Engineer: The target is a helicase, or possibly one domain of it: MYIDRNQLFKFLELDLRWPLSVNPGRATGKTFEAINTAYEFAVFKGIQAVYVASGVREMARLEKKYNELQPHVKITTYSMLETYRIGRRFSCIMFDEPSLAIKHGVNGYVSRIARENQCPIIIFGE

The starting design is a 65-residue minibinder: SEERELEEEILELALKALNKAEEKGLNKEAFKKEIKTFFDGVEDGDVSEEEKKAFKSFLKDFLNQ

Structure prediction before any mutation:
């Protein structure tokens, strides 16, 4: 399945509790498409979106690269997300390679967040 | 997994069906709601494999109209 901004946006509009997983081998420019889709959806819903980077270095890089998209897209990490999400609503959450940060039960982790935050989720990679 | 592959296939068909409904001026919001009910049920463990195949067939039939 090709991943493009239109397909991701249409998925987000369905508002499913079923997280979408996108395979890295099917997508080129995935981070760019993910962050820009999150931005467009955040503006559409009027609610901040979240992009969860695989680590602190990548978070810092993306924060600089996409600075102009703040405050519409929060770029964070898996550890920082747990505190940040308490009491907040999000239009969507995008996860980058959760298996790199979540050692036990990625599916359980994602399902818990989907249930607790009640927003659509897209996973890029594993 | 074979279960996840079937679910992903159904999502692809559902997105195509939404595009078709939009092009034909049909009530896409009702159609989105049916898709959401199905997938929320899948996530809750309330949808059998037979029900998944039936929903797949429904989407295919719609796409052939």
């Amino acid at each position: 399945m090709y991943i493009d901004r239109n397909q991701l946006f249409k998925f987000l509009e369905l508002d499913l509790r079923w997280p979408l997983s996108v395979n890295p081998g099917r997508a080129t420019g995935k981070t760019f498409e993910a962050i820009n889709t999150a931005y467009e959806f955040a503006v559409f819903k009027g609610i901040q979106a979240v992009y969860v980077a695989s680590g602190v270095r990548e978070m810092a890089r993306l924060e600089k690269k996409y600075n102009e998209l703040q405050p519409h897209v929060k770029i964070t990490t898996y550890s920082m997300l747990e505190t940040y999400r308490i009491g907040r609503r999000f239009s969507c959450i995008m996860f980058d390679e959760p298996s790199l940060a979540i050692k036990h039960g990625v599916n359980g982790y994602v399902s818990r967040i989907a249930r607790e935050n009640q927003c659509p989720i897209i996973i890029f990679g594993e | 997994s074979e279960e996840r592959e079937l679910e992903e296939e159904i999502l692809e068909l559902a997105l195509k069906a939404l595009n078709k409904a939009e092009e034909k001026g049909l009530n896409k919001e009702a159609f989105k709601k049916e898709i959401k009910t199905f997938f929320d049920g899948v996530e809750d463990g309330d949808v059998s494999e037979e029900e998944k195949k039936a929903f797949k067939s429904f989407l295919k039939d719609f796409l052939n109209q």

Where do they meet?

Analyst: Two binder helices lie against the target's N-terminal region: a loop at Met1, a helix bearing Lys10, Phe11 and Leu14, and a loop from Asp15 to Pro19. Every structure and binding verdict here is computed from a model, not measured. Each trial makes one swap in the reference, the best binder so far.

Engineer: The binder's Phe39 rests on the target's Leu16 and Trp18. Does methionine in its place compromise recognition?

Analyst: Yes, predicted recognition suffers badly. Methionine reaches both residues, but three hydrogen bonds vanish elsewhere, including binder Glu7's to Trp18. A flexible chain probably supports this patch less well than a flat ring.

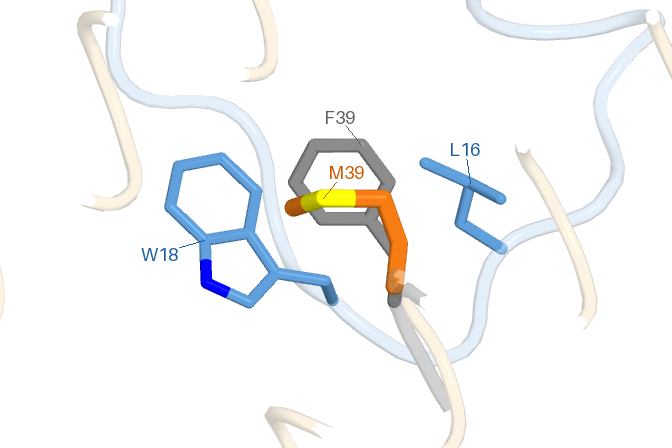
Methionine in place of Phe39 by target Leu16 and Trp18, with the old side chain gray, the new one orange and target residues blue. The close-ups each come from a single predicted structure, whose polar contacts are dashed; only those that persist from model to model count as bonds in the text.

Engineer: Arg4 lies against the target's Trp18 and hydrogen-bonds to its Pro19 backbone. Which way does methionine there shift affinity?

Analyst: Sharply downward, by prediction. Met4 makes no lasting contact, and the binder's Glu7, Glu8 and Leu11 lose interactions with Trp18. Arginine may hold this end of the helix in position.

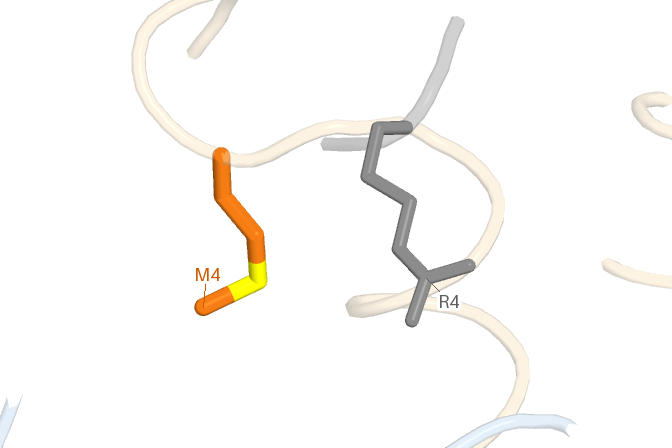
Methionine in place of Arg4, with the old binder laid onto the new pose and no target residue near enough to draw.

Engineer: Leu11 touches the target's Phe11 and Trp18. With glutamate in its place, how does the binder compare?

Analyst: It is predicted to bind far worse than the reference, and has no reliable pose. Burying a charge among aromatic rings is probably costly.

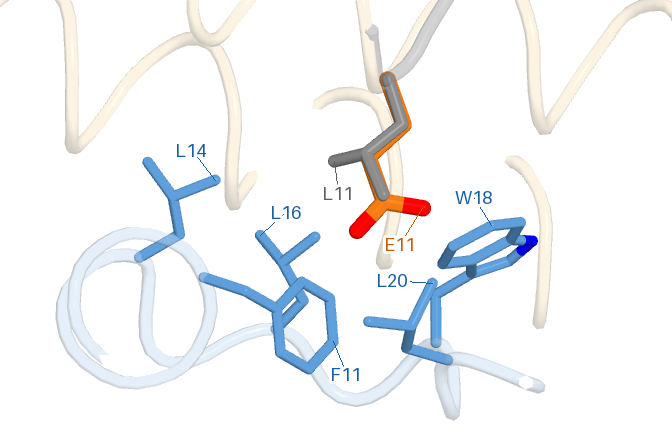
Glutamate in place of Leu11, laid onto the earlier pose by target Phe11 and Trp18.

Engineer: Leu18 meets the target's Leu14. Can I order valine in its place without losing binding?

Analyst: No, expect a large drop. The model cannot place this variant with confidence. Valine is shorter and less suited to helices, so either reach or helix stability may suffer.

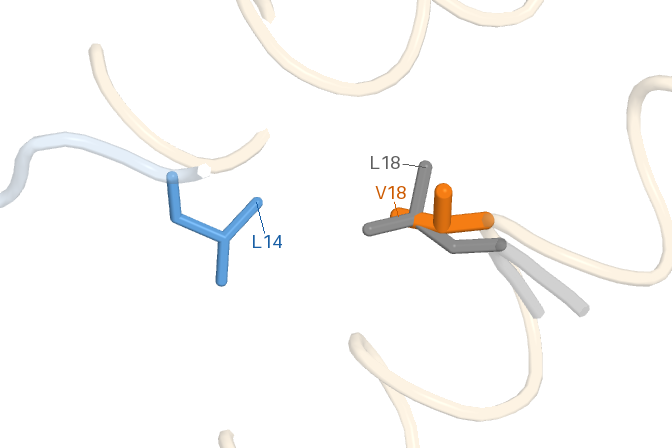
Valine in place of Leu18, laid onto the earlier pose by target Leu14.

Engineer: Does glycine in place of Phe39, the ring on target Leu16 and Trp18, compromise recognition?

Analyst: Yes, severely in the prediction, and no dependable pose emerges. Glycine removes the side chain and tends to loosen helices. Together with methionine, it suggests the ring matters.

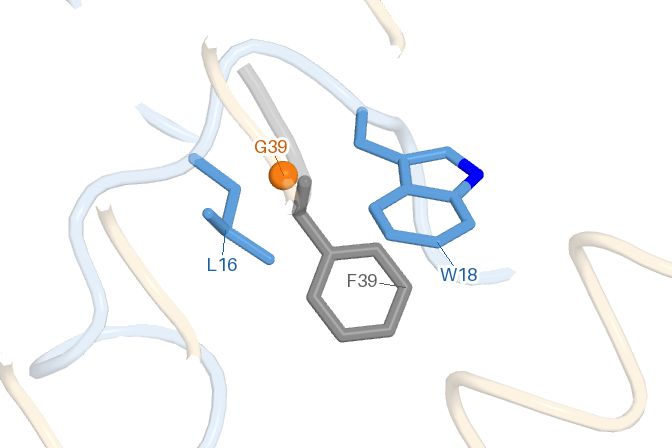
Glycine in place of Phe39, with target Leu16 and Trp18.

Engineer: Asp44 forms a salt bridge with the target's Arg17. Predict the direction of affinity with alanine there.

Analyst: Affinity likely falls a long way. The bridge goes, as do hydrogen bonds from binder Asp40 to the target's Arg17 backbone and binder Glu43 to target Ser111. The charge pair may steady this end of the second helix.

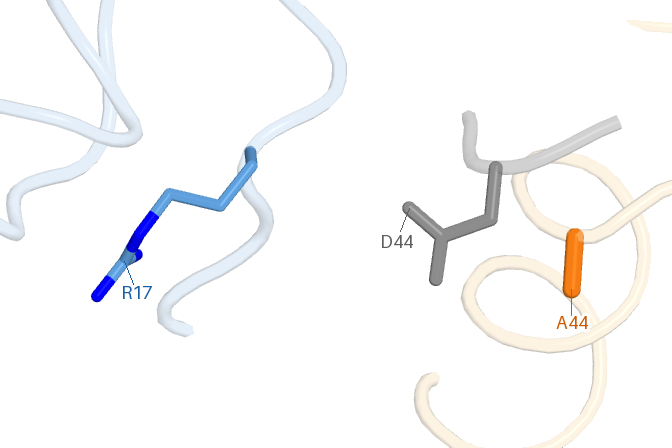
Alanine in place of Asp44, with target Arg17.

Engineer: How does the binder compare with leucine in place of Arg4, which contacts target Trp18 and Pro19?

Analyst: Its modelled binding is much worse. Leucine touches Trp18 but cannot hydrogen-bond to Pro19, and the binder's Glu7, Glu8 and Leu11 again lose interactions with Trp18. Nonpolar contact alone seems insufficient.

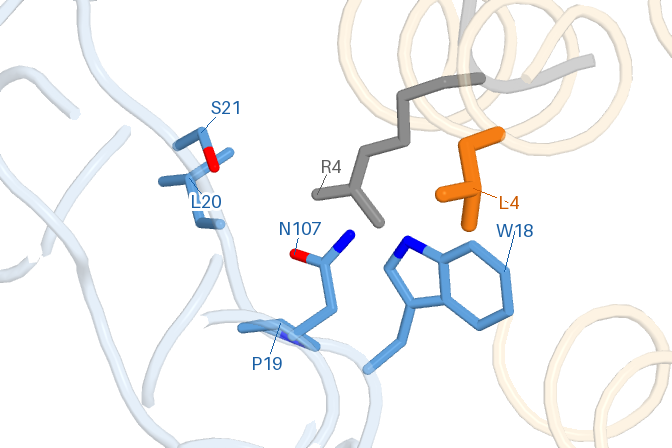
Leucine in place of Arg4, with target Trp18 and Pro19.

Engineer: Lys36 pairs with the target's Asp15, hydrogen-bonds to that residue's backbone and lies along its Leu16. Is phenylalanine there safe to order?

Analyst: No, binding likely drops steeply, and the pose becomes uncertain. A ring could cover Leu16, but offers neither the charge nor the hydrogen bond that Asp15 appears to need.

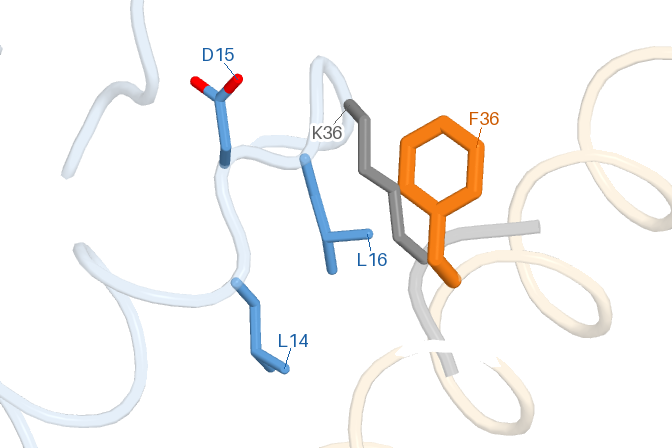
Phenylalanine in place of Lys36, with target Leu14, Asp15 and Leu16.

Engineer: Does histidine in place of Leu11, against target Phe11 and Trp18, compromise recognition?

Analyst: Yes, the predicted loss is large, with no trustworthy pose. Histidine is usually uncharged but still polar, so, like glutamate, it probably suits this greasy spot poorly.

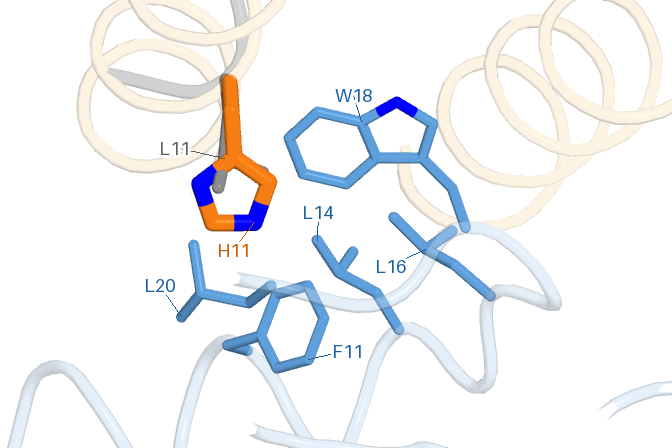
Histidine in place of Leu11, laid onto the earlier pose by target Phe11 and Trp18.

Engineer: Asn19 hydrogen-bonds to the target's Lys10. Which way does glutamate in its place move affinity?

Analyst: Upward; affinity likely rises. Glu19 has no steady partner, though binder Glu43 now touches target Trp18. The contacts don't clearly explain the gain; loose attraction to Lys10 or a steadier helix might. This variant becomes the reference.

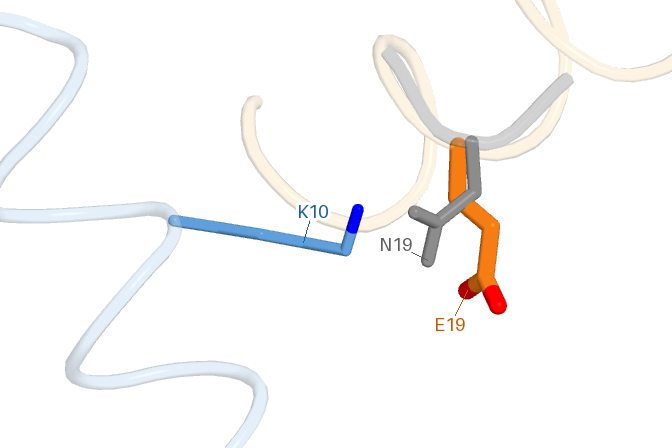
Glutamate in place of Asn19, with target Lys10.

Engineer: Asp40 sits against the target's Arg17 and hydrogen-bonds to its backbone. How does glutamine there compare?

Analyst: It is predicted to bind far worse, without a convincing pose. Glutamine is longer and neutral, so it may miss the backbone bond and weaken attraction to the arginine.

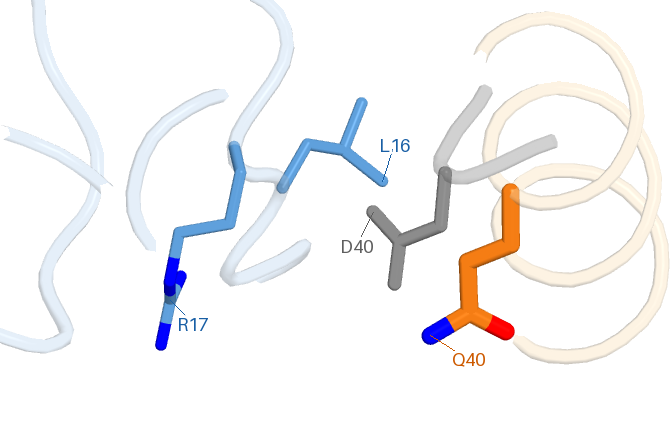
Glutamine in place of Asp40, with target Leu16 and Arg17.

Engineer: Can I order tryptophan in place of Arg4, the partner of target Trp18 and Pro19, without worry?

Analyst: No, binding should fall heavily. The new ring touches the target's Trp18 and Asn107, but the Pro19 bond is gone, and binder Glu7 and Glu8 lose interactions with Trp18. Bulk apparently cannot replace arginine's hydrogen bonding.

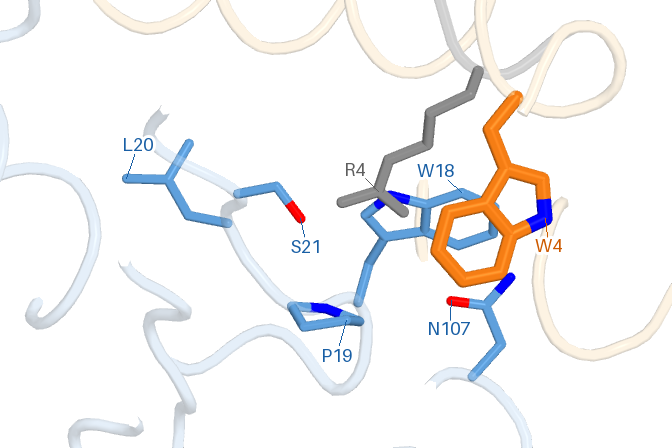
Tryptophan in place of Arg4, with target Trp18, Pro19 and Asn107.

Engineer: Glu22 makes a salt bridge with the target's Lys10. Does alanine there compromise recognition?

Analyst: No, predicted recognition is about the same, although Ala22 has no regular contact. The bridge may be exposed to water and worth little, or binder Glu19 may compensate. The reference keeps Glu22.

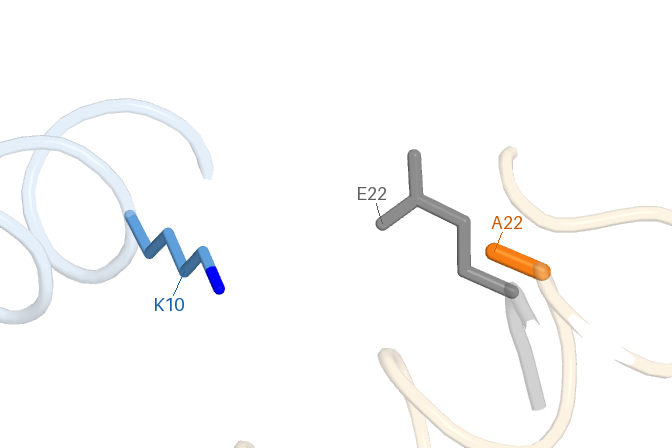
Alanine in place of Glu22, with target Lys10.

Engineer: Glu12 leans on the target's Met1. Predict how methionine in its place shifts affinity.

Analyst: Upward, according to the model. Met12 touches the same residue, and a nonpolar chain probably makes a better neighbor for it than a carboxylate does. The reference now carries Glu19 and Met12.

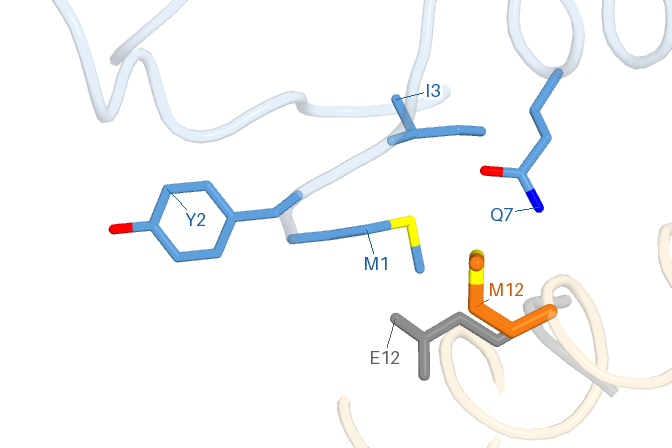
Methionine in place of Glu12, with target Met1, Tyr2, Ile3 and Gln7.

Engineer: Glu43 now touches the target's Arg17 and Trp18. With alanine there, how does the binder compare?

Analyst: It is predicted to bind better than the reference. Ala43 keeps only the Trp18 contact. A small, helix-favoring residue may fit beside that ring more easily, and may ease crowding of charge with binder Asp40 and Asp44. Ala43 is carried forward too.

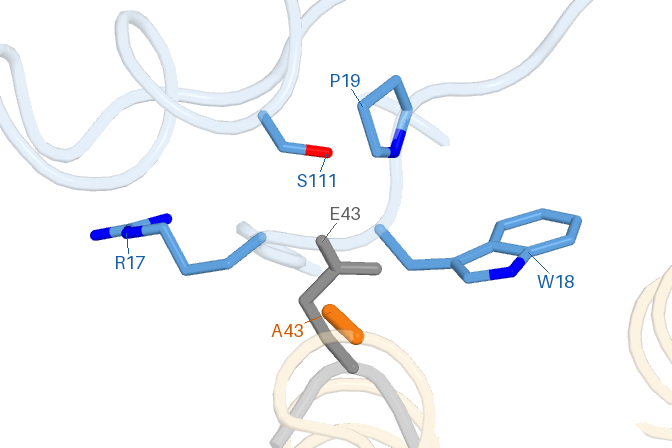
Alanine in place of Glu43, with target Arg17 and Trp18.

Engineer: Leu15 lies against the target's Lys10. Can I order glutamate in its place without losing binding?

Analyst: No, a large loss is expected, and the model finds no secure pose. Despite the lysine's charge, leucine probably covers its hydrocarbon stem, near the target's Phe11 and Leu14, where a carboxylate would be poorly hydrated.

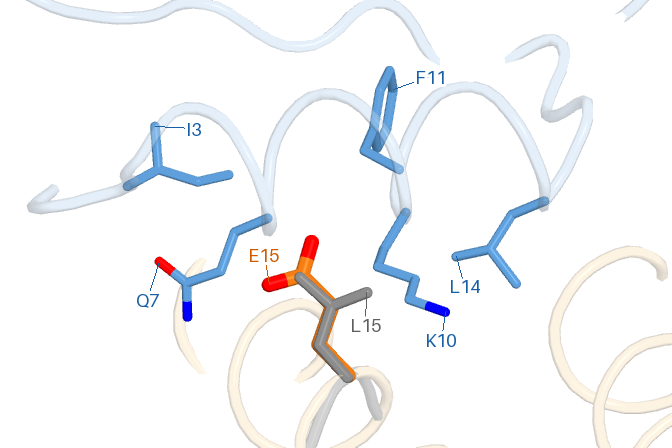
Glutamate in place of Leu15, laid onto the earlier pose by target Lys10, Phe11 and Leu14.

Engineer: Lys16 has no steady contact with the target. Does glutamine there compromise recognition?

Analyst: No, recognition is essentially unaffected in the prediction. Glutamine finds no partner either, so the position probably faces solvent. Lys16 stays.

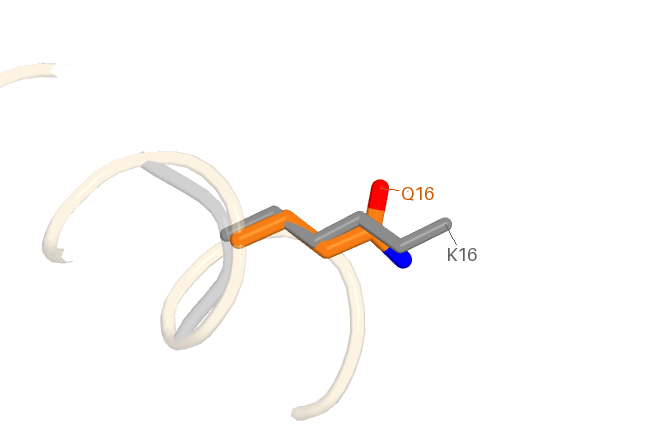
Glutamine in place of Lys16, with no target residue near enough to draw.

Engineer: Lys32 rests on the target's Leu14. Which way does leucine in its place shift affinity?

Analyst: Downward; affinity likely drops. Leu32 only grazes Leu14. Lysine's long stem seems to reach a surface that the shorter, branched chain cannot.

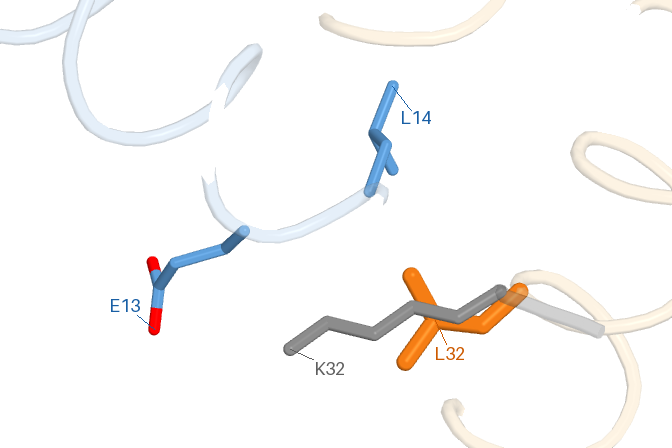
Leucine in place of Lys32, with target Glu13 and Leu14.

Engineer: With tyrosine in place of Arg4, which holds target Trp18 and Pro19, how does the binder compare?

Analyst: Predicted binding is worse than the reference's. Tyr4 makes no persistent contact, and binder Glu8 leaves Trp18. Like the other replacements here, it lacks the Pro19 bond, a plausible common cause.

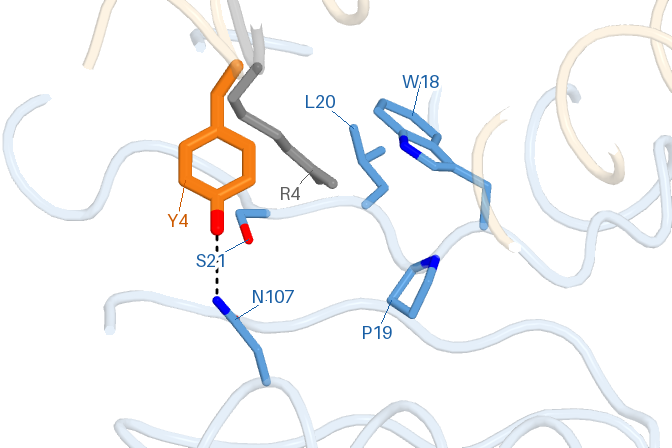
Tyrosine in place of Arg4, with target Trp18 and Pro19.

Engineer: Which design comes out best overall?

Analyst: The one with Glu19, Met12 and Ala43, which has a confident modelled interface and is predicted to bind far better than the start: SEERELEEEILMLALKALEKAEEKGLNKEAFKKEIKTFFDGVADGDVSEEEKKAFKSFLKDFLNQ

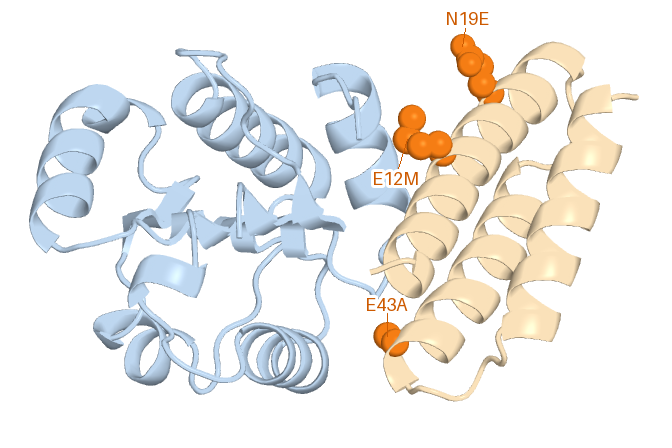
The final complex, with the target pale blue, the binder pale orange and side chains that differ from the start as orange spheres.

Engineer: So what does this target want from a binder?

Analyst: The predictions favor nonpolar cover for its Phe11, Leu14, Leu16 and Trp18 and the stem of its Lys10. On the binder, that means leucines at 11, 15 and 18, an aromatic ring at 39 and the long chain of Lys32. Around these, they favor specific polar partners: Arg4 for the target's Pro19 backbone, Lys36 for its Asp15 and Asp40 for its Arg17 backbone. Asp44 also looks worth keeping, though its salt bridge is absent from the final model.

At the margins, they favor methionine at binder position 12, glutamate at 19 and alanine at 43, while 16 and 22 each tolerate the swap tried. They argue against putting polar groups into the nonpolar patch, shortening the side chains that cover it, or trading the polar anchors for hydrophobic bulk.